A phenylalanine on a helix, one turn from an arginine and a tryptophan, marks this site on the target, a DUF3630 family protein from Salinivibrio. A 93-residue minibinder faces it with its second and third helices.

Target sequence: MVPSNWQLMASDGALAFYQPQLDADNAKEVCQPLLETLAASVLEWQQDADMMTWLIDFEGTRLMLKAAHYTQSVWLEALDEEGDEVISFLRRWWTRHPPL

Starting binder: PPPAPLSPEIEALIEQLVSARRDEPALQRVARKLYKIANSGGPDADAALALADFLFSKFRNDERFRRDPALLRRELRRVVRQSQAEVRSGLRQ

Backbone model:
Amino acid sequence: MVPSNWQLMASDGALAFYQPQLDADNAKEVCQPLLETLAASVLEWQQDADMMTWLIDFEGTRLMLKAAHYTQSVWLEALDEEGDEVISFLRRWWTRHPPL
Amino acid sequence: PPPAPLSPEIEALIEQLVSARRDEPALQRVARKLYKIANSGGPDADAALALADFLFSKFRNDERFRRDPALLRRELRRVVRQSQAEVRSGLRQ
Repeated sequence: MVPSNWQLMASDGALAFYQPQLDADNAKEVCQPLLETLAASVLEWQQDADMMTWLIDFEGTRLMLKAAHYTQSVWLEALDEEGDEVISFLRRWWTRHPPL
Repeated sequence: PPPAPLSPEIEALIEQLVSARRDEPALQRVARKLYKIANSGGPDADAALALADFLFSKFRNDERFRRDPALLRRELRRVVRQSQAEVRSGLRQ
């Protein structure tokens, strides 16, 4: 059963979501459907007190996936200009055919 | 009116994709070219977006496209022409 209610935020050129099911200790479970949708490989992860961060590989481009439970937000961040272009594409792709 | 010919740049990218269909590093390099064009706002942006969407959404899920270059070429041309028809209609994008 995949969590619903992935609400894409209105930031142009960004892939960021409000996810109301996100809580202090469920980030891996809540974000798994997003990682599967992106077909992204998880290379590393780190949990801080208020944020979970994954280093992921999307088709040869390294990105960061972040989840902050206090704001119930999940988003991608680029590590370089190549990542910025991938994220812009992924937002256009998501908007055209929302997978979740 | 009859559909416009595909731009030479889009035709070249289609052939690069067909040639690279079994070469993942090469596909990734072509995909990065497509992202730049799709994000550019130029005359080929909609076609590039359609090609990149196909790679991510359909190509990776169907092994026939790796085995059959003629099928892949036909489908790549089809998605580009479909995107051009949608833009020209002016009603939906």

All structures and outcomes here are computed predictions, not laboratory measurements. Each round makes replacements in the parent, the best binder so far.

## Round 1: N39Y

Binder N39, on helix 2, hydrogen-bonds to the backbone of target E85. Is the N39Y variant at least as good as the parent?

No, it is predicted to fall short. It has no reliable pose, perhaps because tyrosine is too bulky to sit so near the target's backbone.

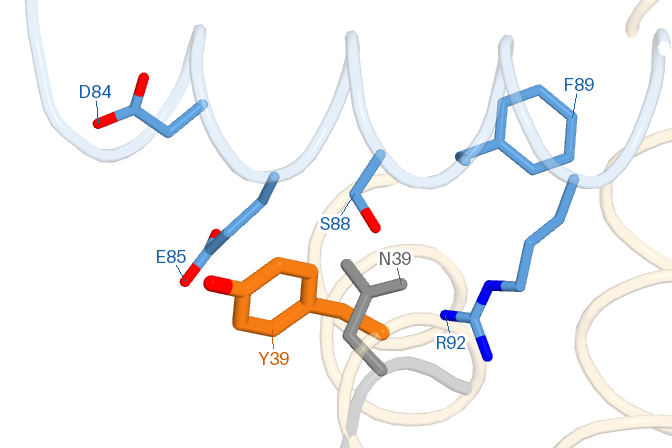
N39Y near target E85, S88 and F89, with the old side chain gray, the new one orange and target residues blue. Only one of the repeated predictions is pictured each time, with dashes for its possible hydrogen bonds; only those that persist from model to model count as bonds in the text.

## Round 2: Y35R

Binder Y35, on helix 2, rests against target V86 and F89. Would you expect Y35R to help engagement?

No, predicted engagement is about the same, so the parent stays. Arginine keeps both contacts and forms a salt bridge with target E59, while binder D53 gains a hydrogen bond to target H97. Arginine's long side chain probably stands in for the ring.

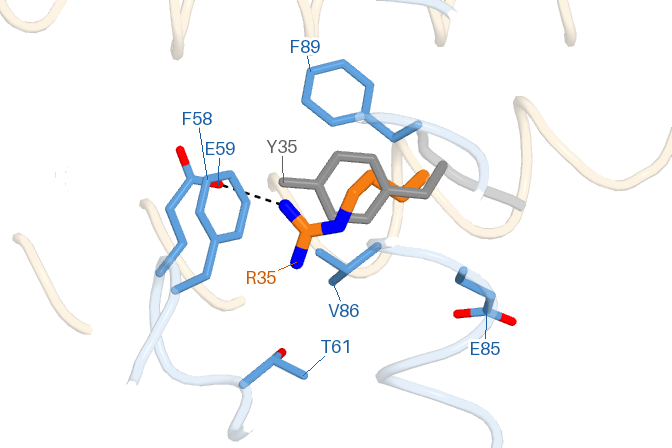
Y35R beside target E59, V86 and F89.

## Round 3: Y35L

Y35L puts leucine in place of that same tyrosine over target V86 and F89. What is the expected effect on binding?

It is expected to diminish binding, and the variant cannot be placed with confidence. Since arginine is tolerated, reach may matter more here than hydrophobicity alone.

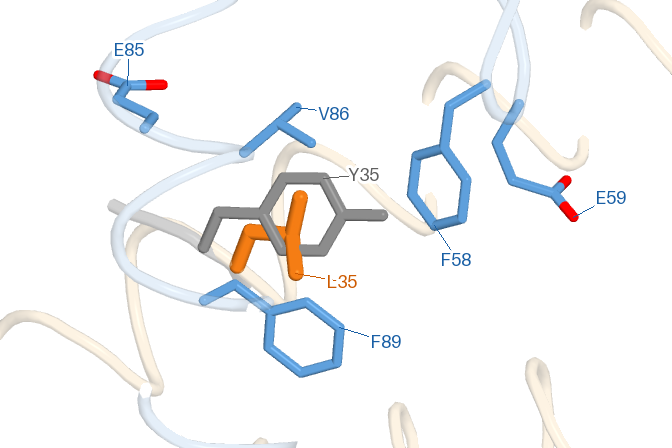
Y35L near target V86 and F89.

## Round 4: A38Y/N39A/F56P

The backbone of binder A38 hydrogen-bonds to target R92, binder N39 bonds to target E85, and binder F56 touches target L38, F58 and W93. Does A38Y/N39A/F56P measure up to the parent?

No, it is predicted to do worse, with no dependable pose. Proline may distort helix 3 as well as removing a ring, but no single replacement can be blamed.

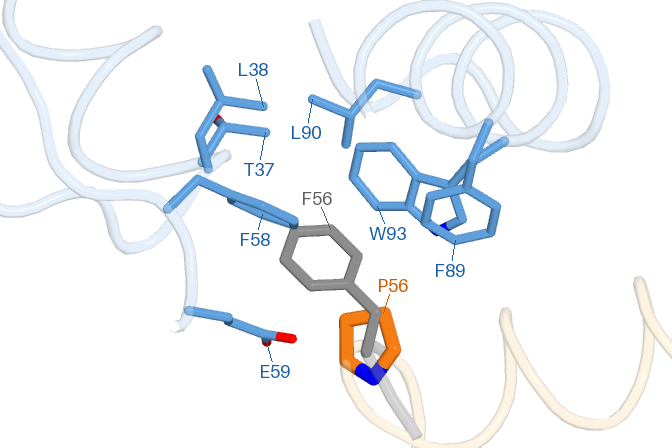
F56P near target L38, F58 and W93, with the variant laid onto the parent's pose.

## Round 5: Q28A

Binder Q28, on helix 2, leans on E59 in a target loop. Should Q28A help the binder engage?

No, it is predicted to hinder engagement, and the binder's position becomes uncertain. Glutamine may help steady this parent against the loop.

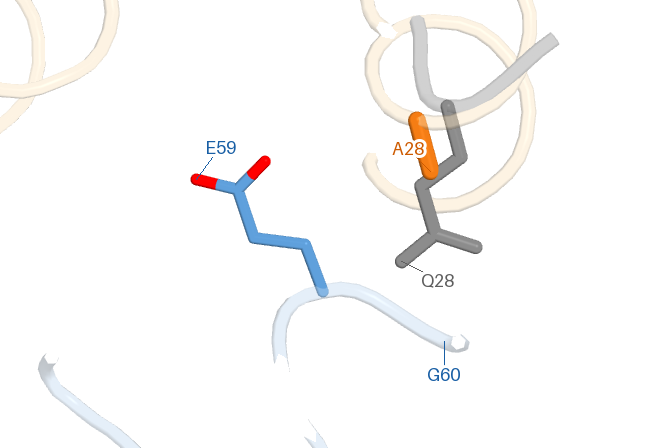
Q28A beside target E59 and G60.

## Round 6: D46E/L49F/L55Y

On binder helix 3, L49 touches target F89 and R92, while D46 and L55 have no lasting partners. What should D46E/L49F/L55Y do to binding?

It is expected to enhance binding greatly, and this variant becomes the parent. Binder E46 forms a salt bridge with target R92, binder F49 spreads across target F89, R92, W93 and R96, and binder Y55 just grazes target E59. The longer acid and broader ring at 46 and 49 plausibly fit the target helix better, though the credit cannot be divided.

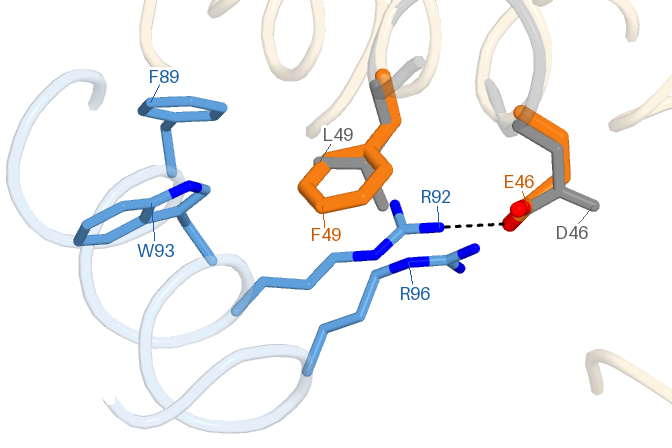
L49F and D46E with target F89, R92, W93 and R96.

## Round 7: E24R

Binder E24, on helix 2, makes no consistent contact with the target. Does E24R clear the bar set by the parent?

Yes, it is predicted to surpass it, and is carried forward. R24 forms a salt bridge with target E59, whose hydrogen bond switches from binder Y35 to Y55. Binder F56 loses contact with target F89 and L90, but offering an acidic loop a positive charge probably outweighs that.

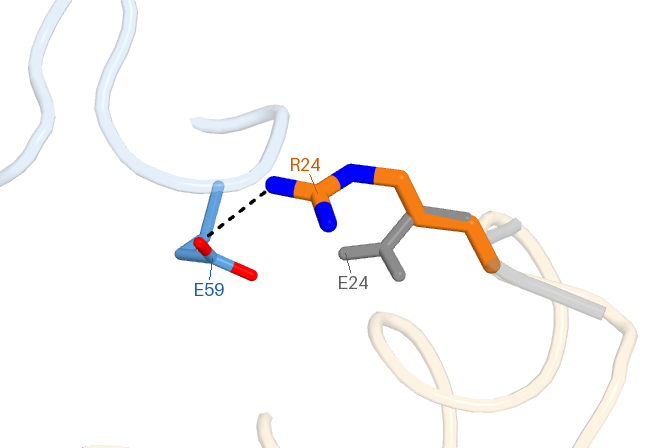
E24R beside target E59.

## Round 8: Y35D/N39Q/D53L

Binder Y35 covers target E85, V86 and F89, while binder N39 and D53 hydrogen-bond to target E85 and W93, respectively. Would you expect Y35D/N39Q/D53L to help?

No, it is expected to hinder engagement severely, and no trustworthy pose emerges. Aspartate brings negative charge to an acidic neighborhood, glutamine may overreach, and leucine's side chain cannot hydrogen-bond. Any of these could contribute.

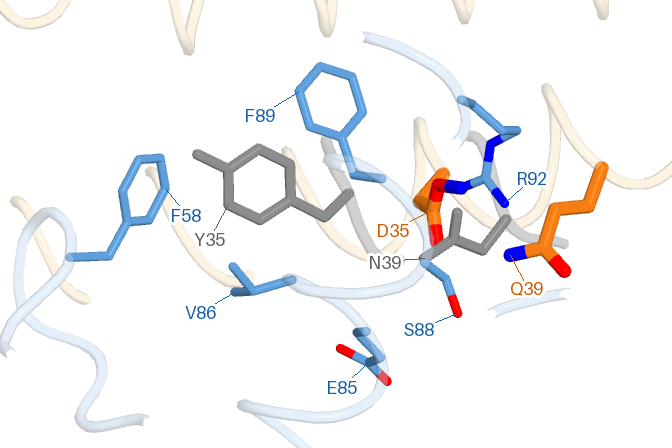
Y35D and N39Q near target E85, V86 and F89.

## Round 9: Q28E/Y35F/F56H

Binder Q28 meets target E59, binder Y35 meets target E85, V86 and F89, and binder F56 meets target L38, F58 and W93. How should Q28E/Y35F/F56H affect binding?

It is expected to weaken binding. Binder E28 sits near the like charges of target D57 and E59, and binder F35 trades target E85 for F58. Binder H56 keeps its neighbors, binder R60 reaches target A39, and binder K36 leaves target E85. Repulsion and a more polar ring in a hydrophobic patch are both plausible costs.

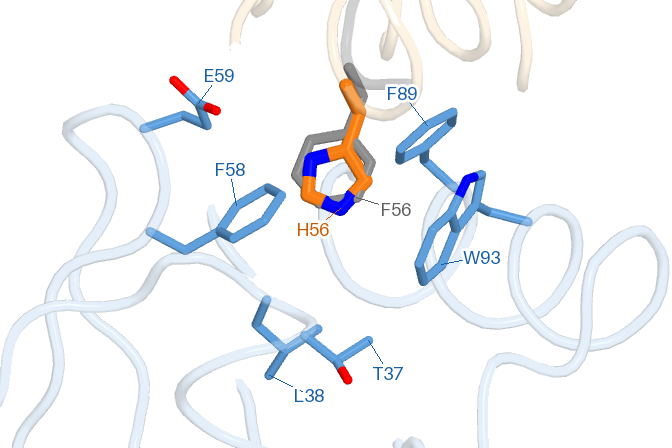
F56H among target L38, F58 and W93.

## Round 10: Q28A

In the current parent, binder Q28 still lies against target E59. Is the Q28A variant at least as good?

Yes, it is predicted to roughly match the parent, which is kept. Alanine still touches target E59, which loses its salt bridge to binder R24 but gains a hydrogen bond from binder Y35. Contacts added since round 5 may make glutamine dispensable.

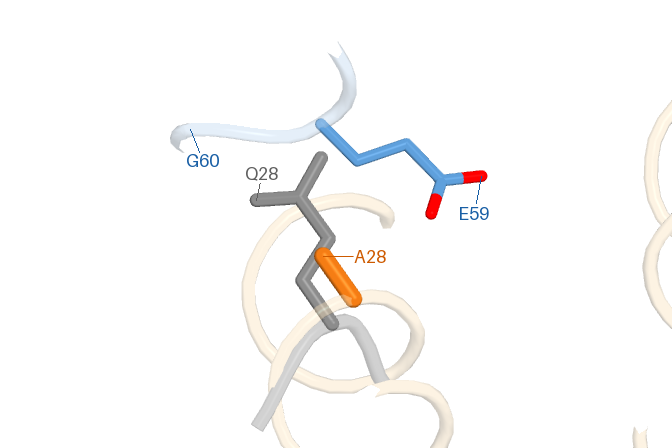
Q28A next to target E59 and G60.

## Round 11: K36A

Binder K36, on helix 2, lies along target E85. Would K36A help the binder engage?

No, it is predicted to hinder engagement. Alanine scarcely reaches target E85, suggesting that lysine's length, its positive charge or both are useful here.

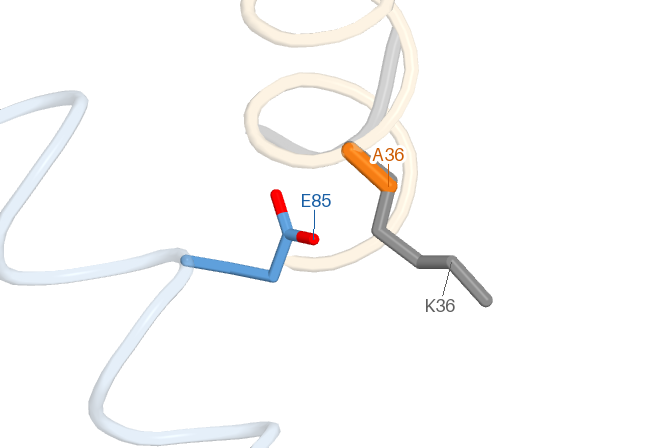
K36A beside target E85.

## Round 12: A38F

Binder A38, on helix 2, hydrogen-bonds through its backbone to target R92. What is the expected effect of A38F?

It is expected to enhance binding, and joins the parent. The ring settles against target F89 and R92, probably burying surface that alanine leaves open. Binder K36 gains a salt bridge to target E85, and binder N39 swaps a hydrogen bond to that residue for one to target S88. Binder R60 loses its salt bridge to target E59.

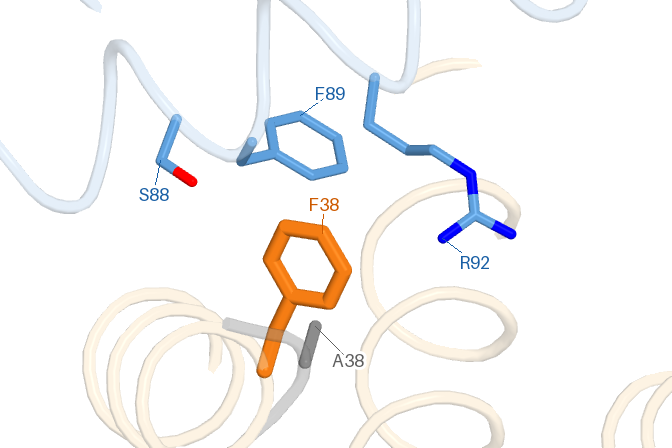
A38F with target S88, F89 and R92.

## Round 13: Y35F/K36R/F56H

Binder Y35 touches target E85, V86 and F89, binder K36 pairs with target E85, and binder F56 contacts target L38, F58, E59 and W93. Does Y35F/K36R/F56H clear the parent's bar?

No, it is predicted to fall far short. Binder R36 keeps the salt bridge, binder F35 trades target E85 for F58, and binder H56 hydrogen-bonds to the backbone of target T37. Target R92 loses binder F49 and E46, the latter turning to target R96. Y35F and F56H also appear in round 9, which casts suspicion on them without isolating either.

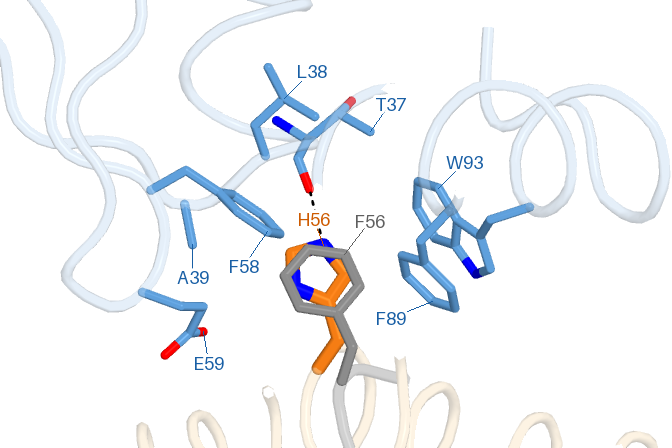
F56H near target T37, L38, F58 and W93.

## Round 14: Q28Y

Binder Q28 remains in contact with target E59. Would you expect Q28Y to aid engagement?

No, it is predicted to hinder it greatly. Tyrosine keeps that contact, but the salt bridges from binder R24 and K36 to target E59 and E85 disappear. The bulky ring may shift helix 2, at a cost that new hydrogen bonds from binder R32 and Y35 do not repay.

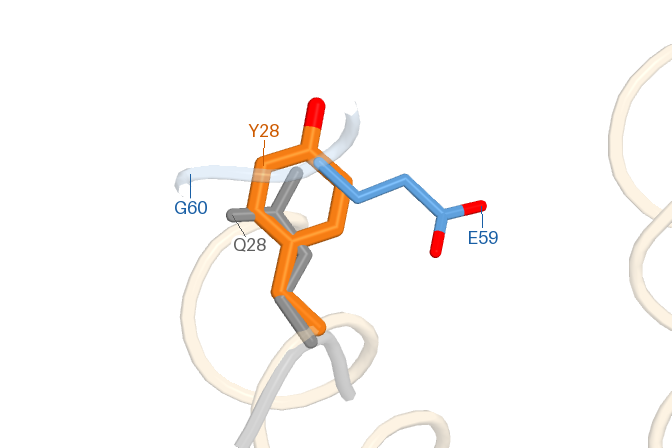
Q28Y beside target E59 and G60.

## Round 15: E46R

Binder E46, on helix 3, forms a salt bridge with target R92. In short, what should E46R do to binding?

It is expected to diminish binding sharply. The new arginine lies close to target R92, so attraction probably turns into repulsion.

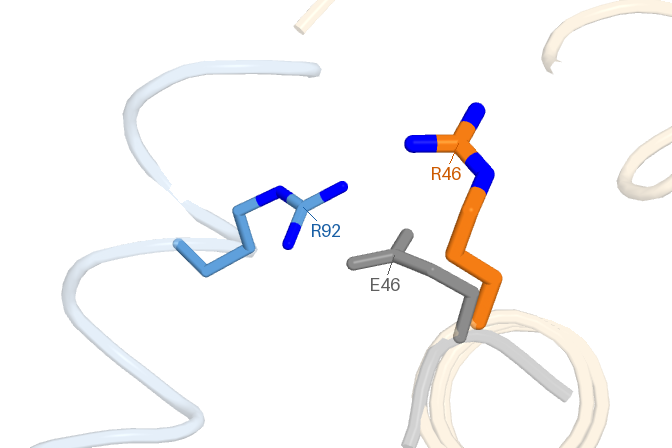
E46R beside target R92.

## Round 16: A52S

Binder A52, on helix 3, sits against target F89. Does A52S hold level with the parent?

No, it is predicted to fall far below. Serine still touches the ring, but binder R24 and F56 lose contacts with target E59, even as binder E46 and R60 gain salt bridges. Burying a hydroxyl may be costly, although the contacts do not fully explain so large a drop.

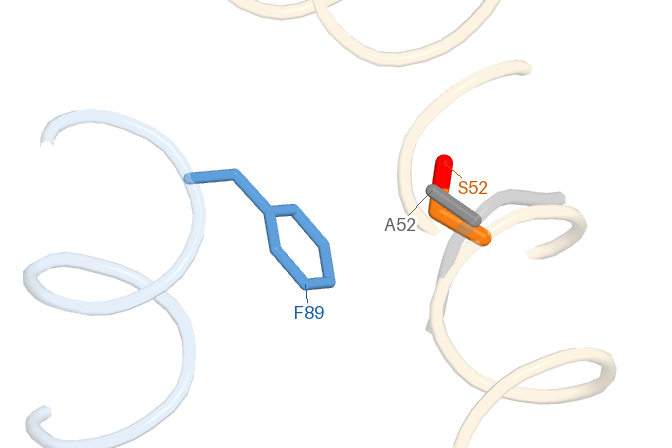
A52S beside target F89.

## Round 17: K36D/A52F/Y55R

Binder K36 pairs with target E85, binder A52 touches target F89, and binder Y55 hydrogen-bonds to target E59. Should K36D/A52F/Y55R help engagement?

No, predicted engagement is much poorer. Binder D36 has no stable partner, binder F52 meets target F58 and F89, and binder R55 takes over the salt bridge to target E59 from binder R24. Charge reversal at 36 and crowding at 52 are possible causes that this round cannot separate.

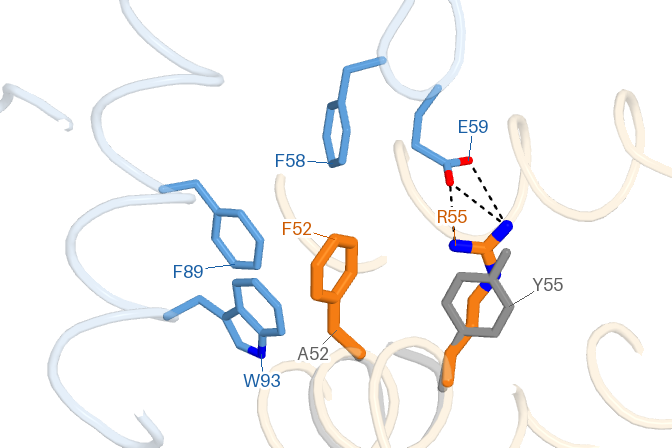
A52F and Y55R near target F58, E59 and F89, with the old binder laid onto the new pose.

## The best design and what the target wants

The best design is the round 12 variant, which carries E24R/A38F/D46E/L49F/L55Y. It ranks far above the start, and its interface is predicted with confidence.

Final binder: PPPAPLSPEIEALIEQLVSARRDRPALQRVARKLYKIFNSGGPDAEAAFALADFYFSKFRNDERFRRDPALLRRELRRVVRQSQAEVRSGLRQ

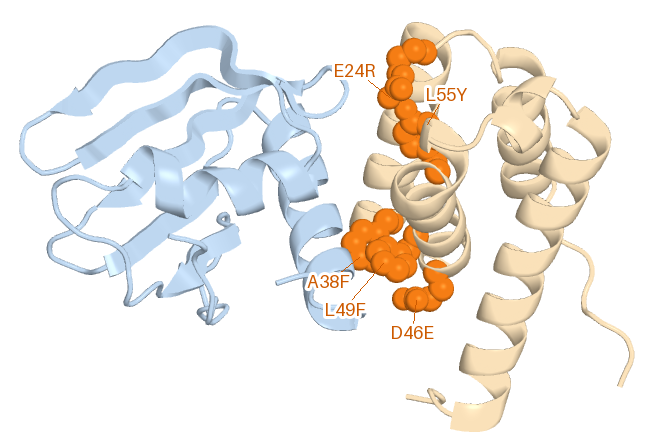
The whole final complex, with the target pale blue, the binder pale orange and side chains that differ from the start as orange spheres.

The predictions favor a largely aromatic core around target F89 and W93: phenylalanines at binder positions 38, 49 and 56, a small nonpolar alanine at 52, and tyrosine at 35, where arginine also serves in the starting design. The evidence for 49 and 56 comes only from contacts and combined replacements.

Around that core they favor complementary charges, with binder R24, R32 and K36 facing target E59, E82 and E85, and binder E46 facing target R92. Binder N39, D53 and Y55 supply hydrogen bonds.

They disfavor tyrosine at binder positions 28 and 39, shorter side chains at 35 and 36, a positive charge at 46 and a hydroxyl at 52.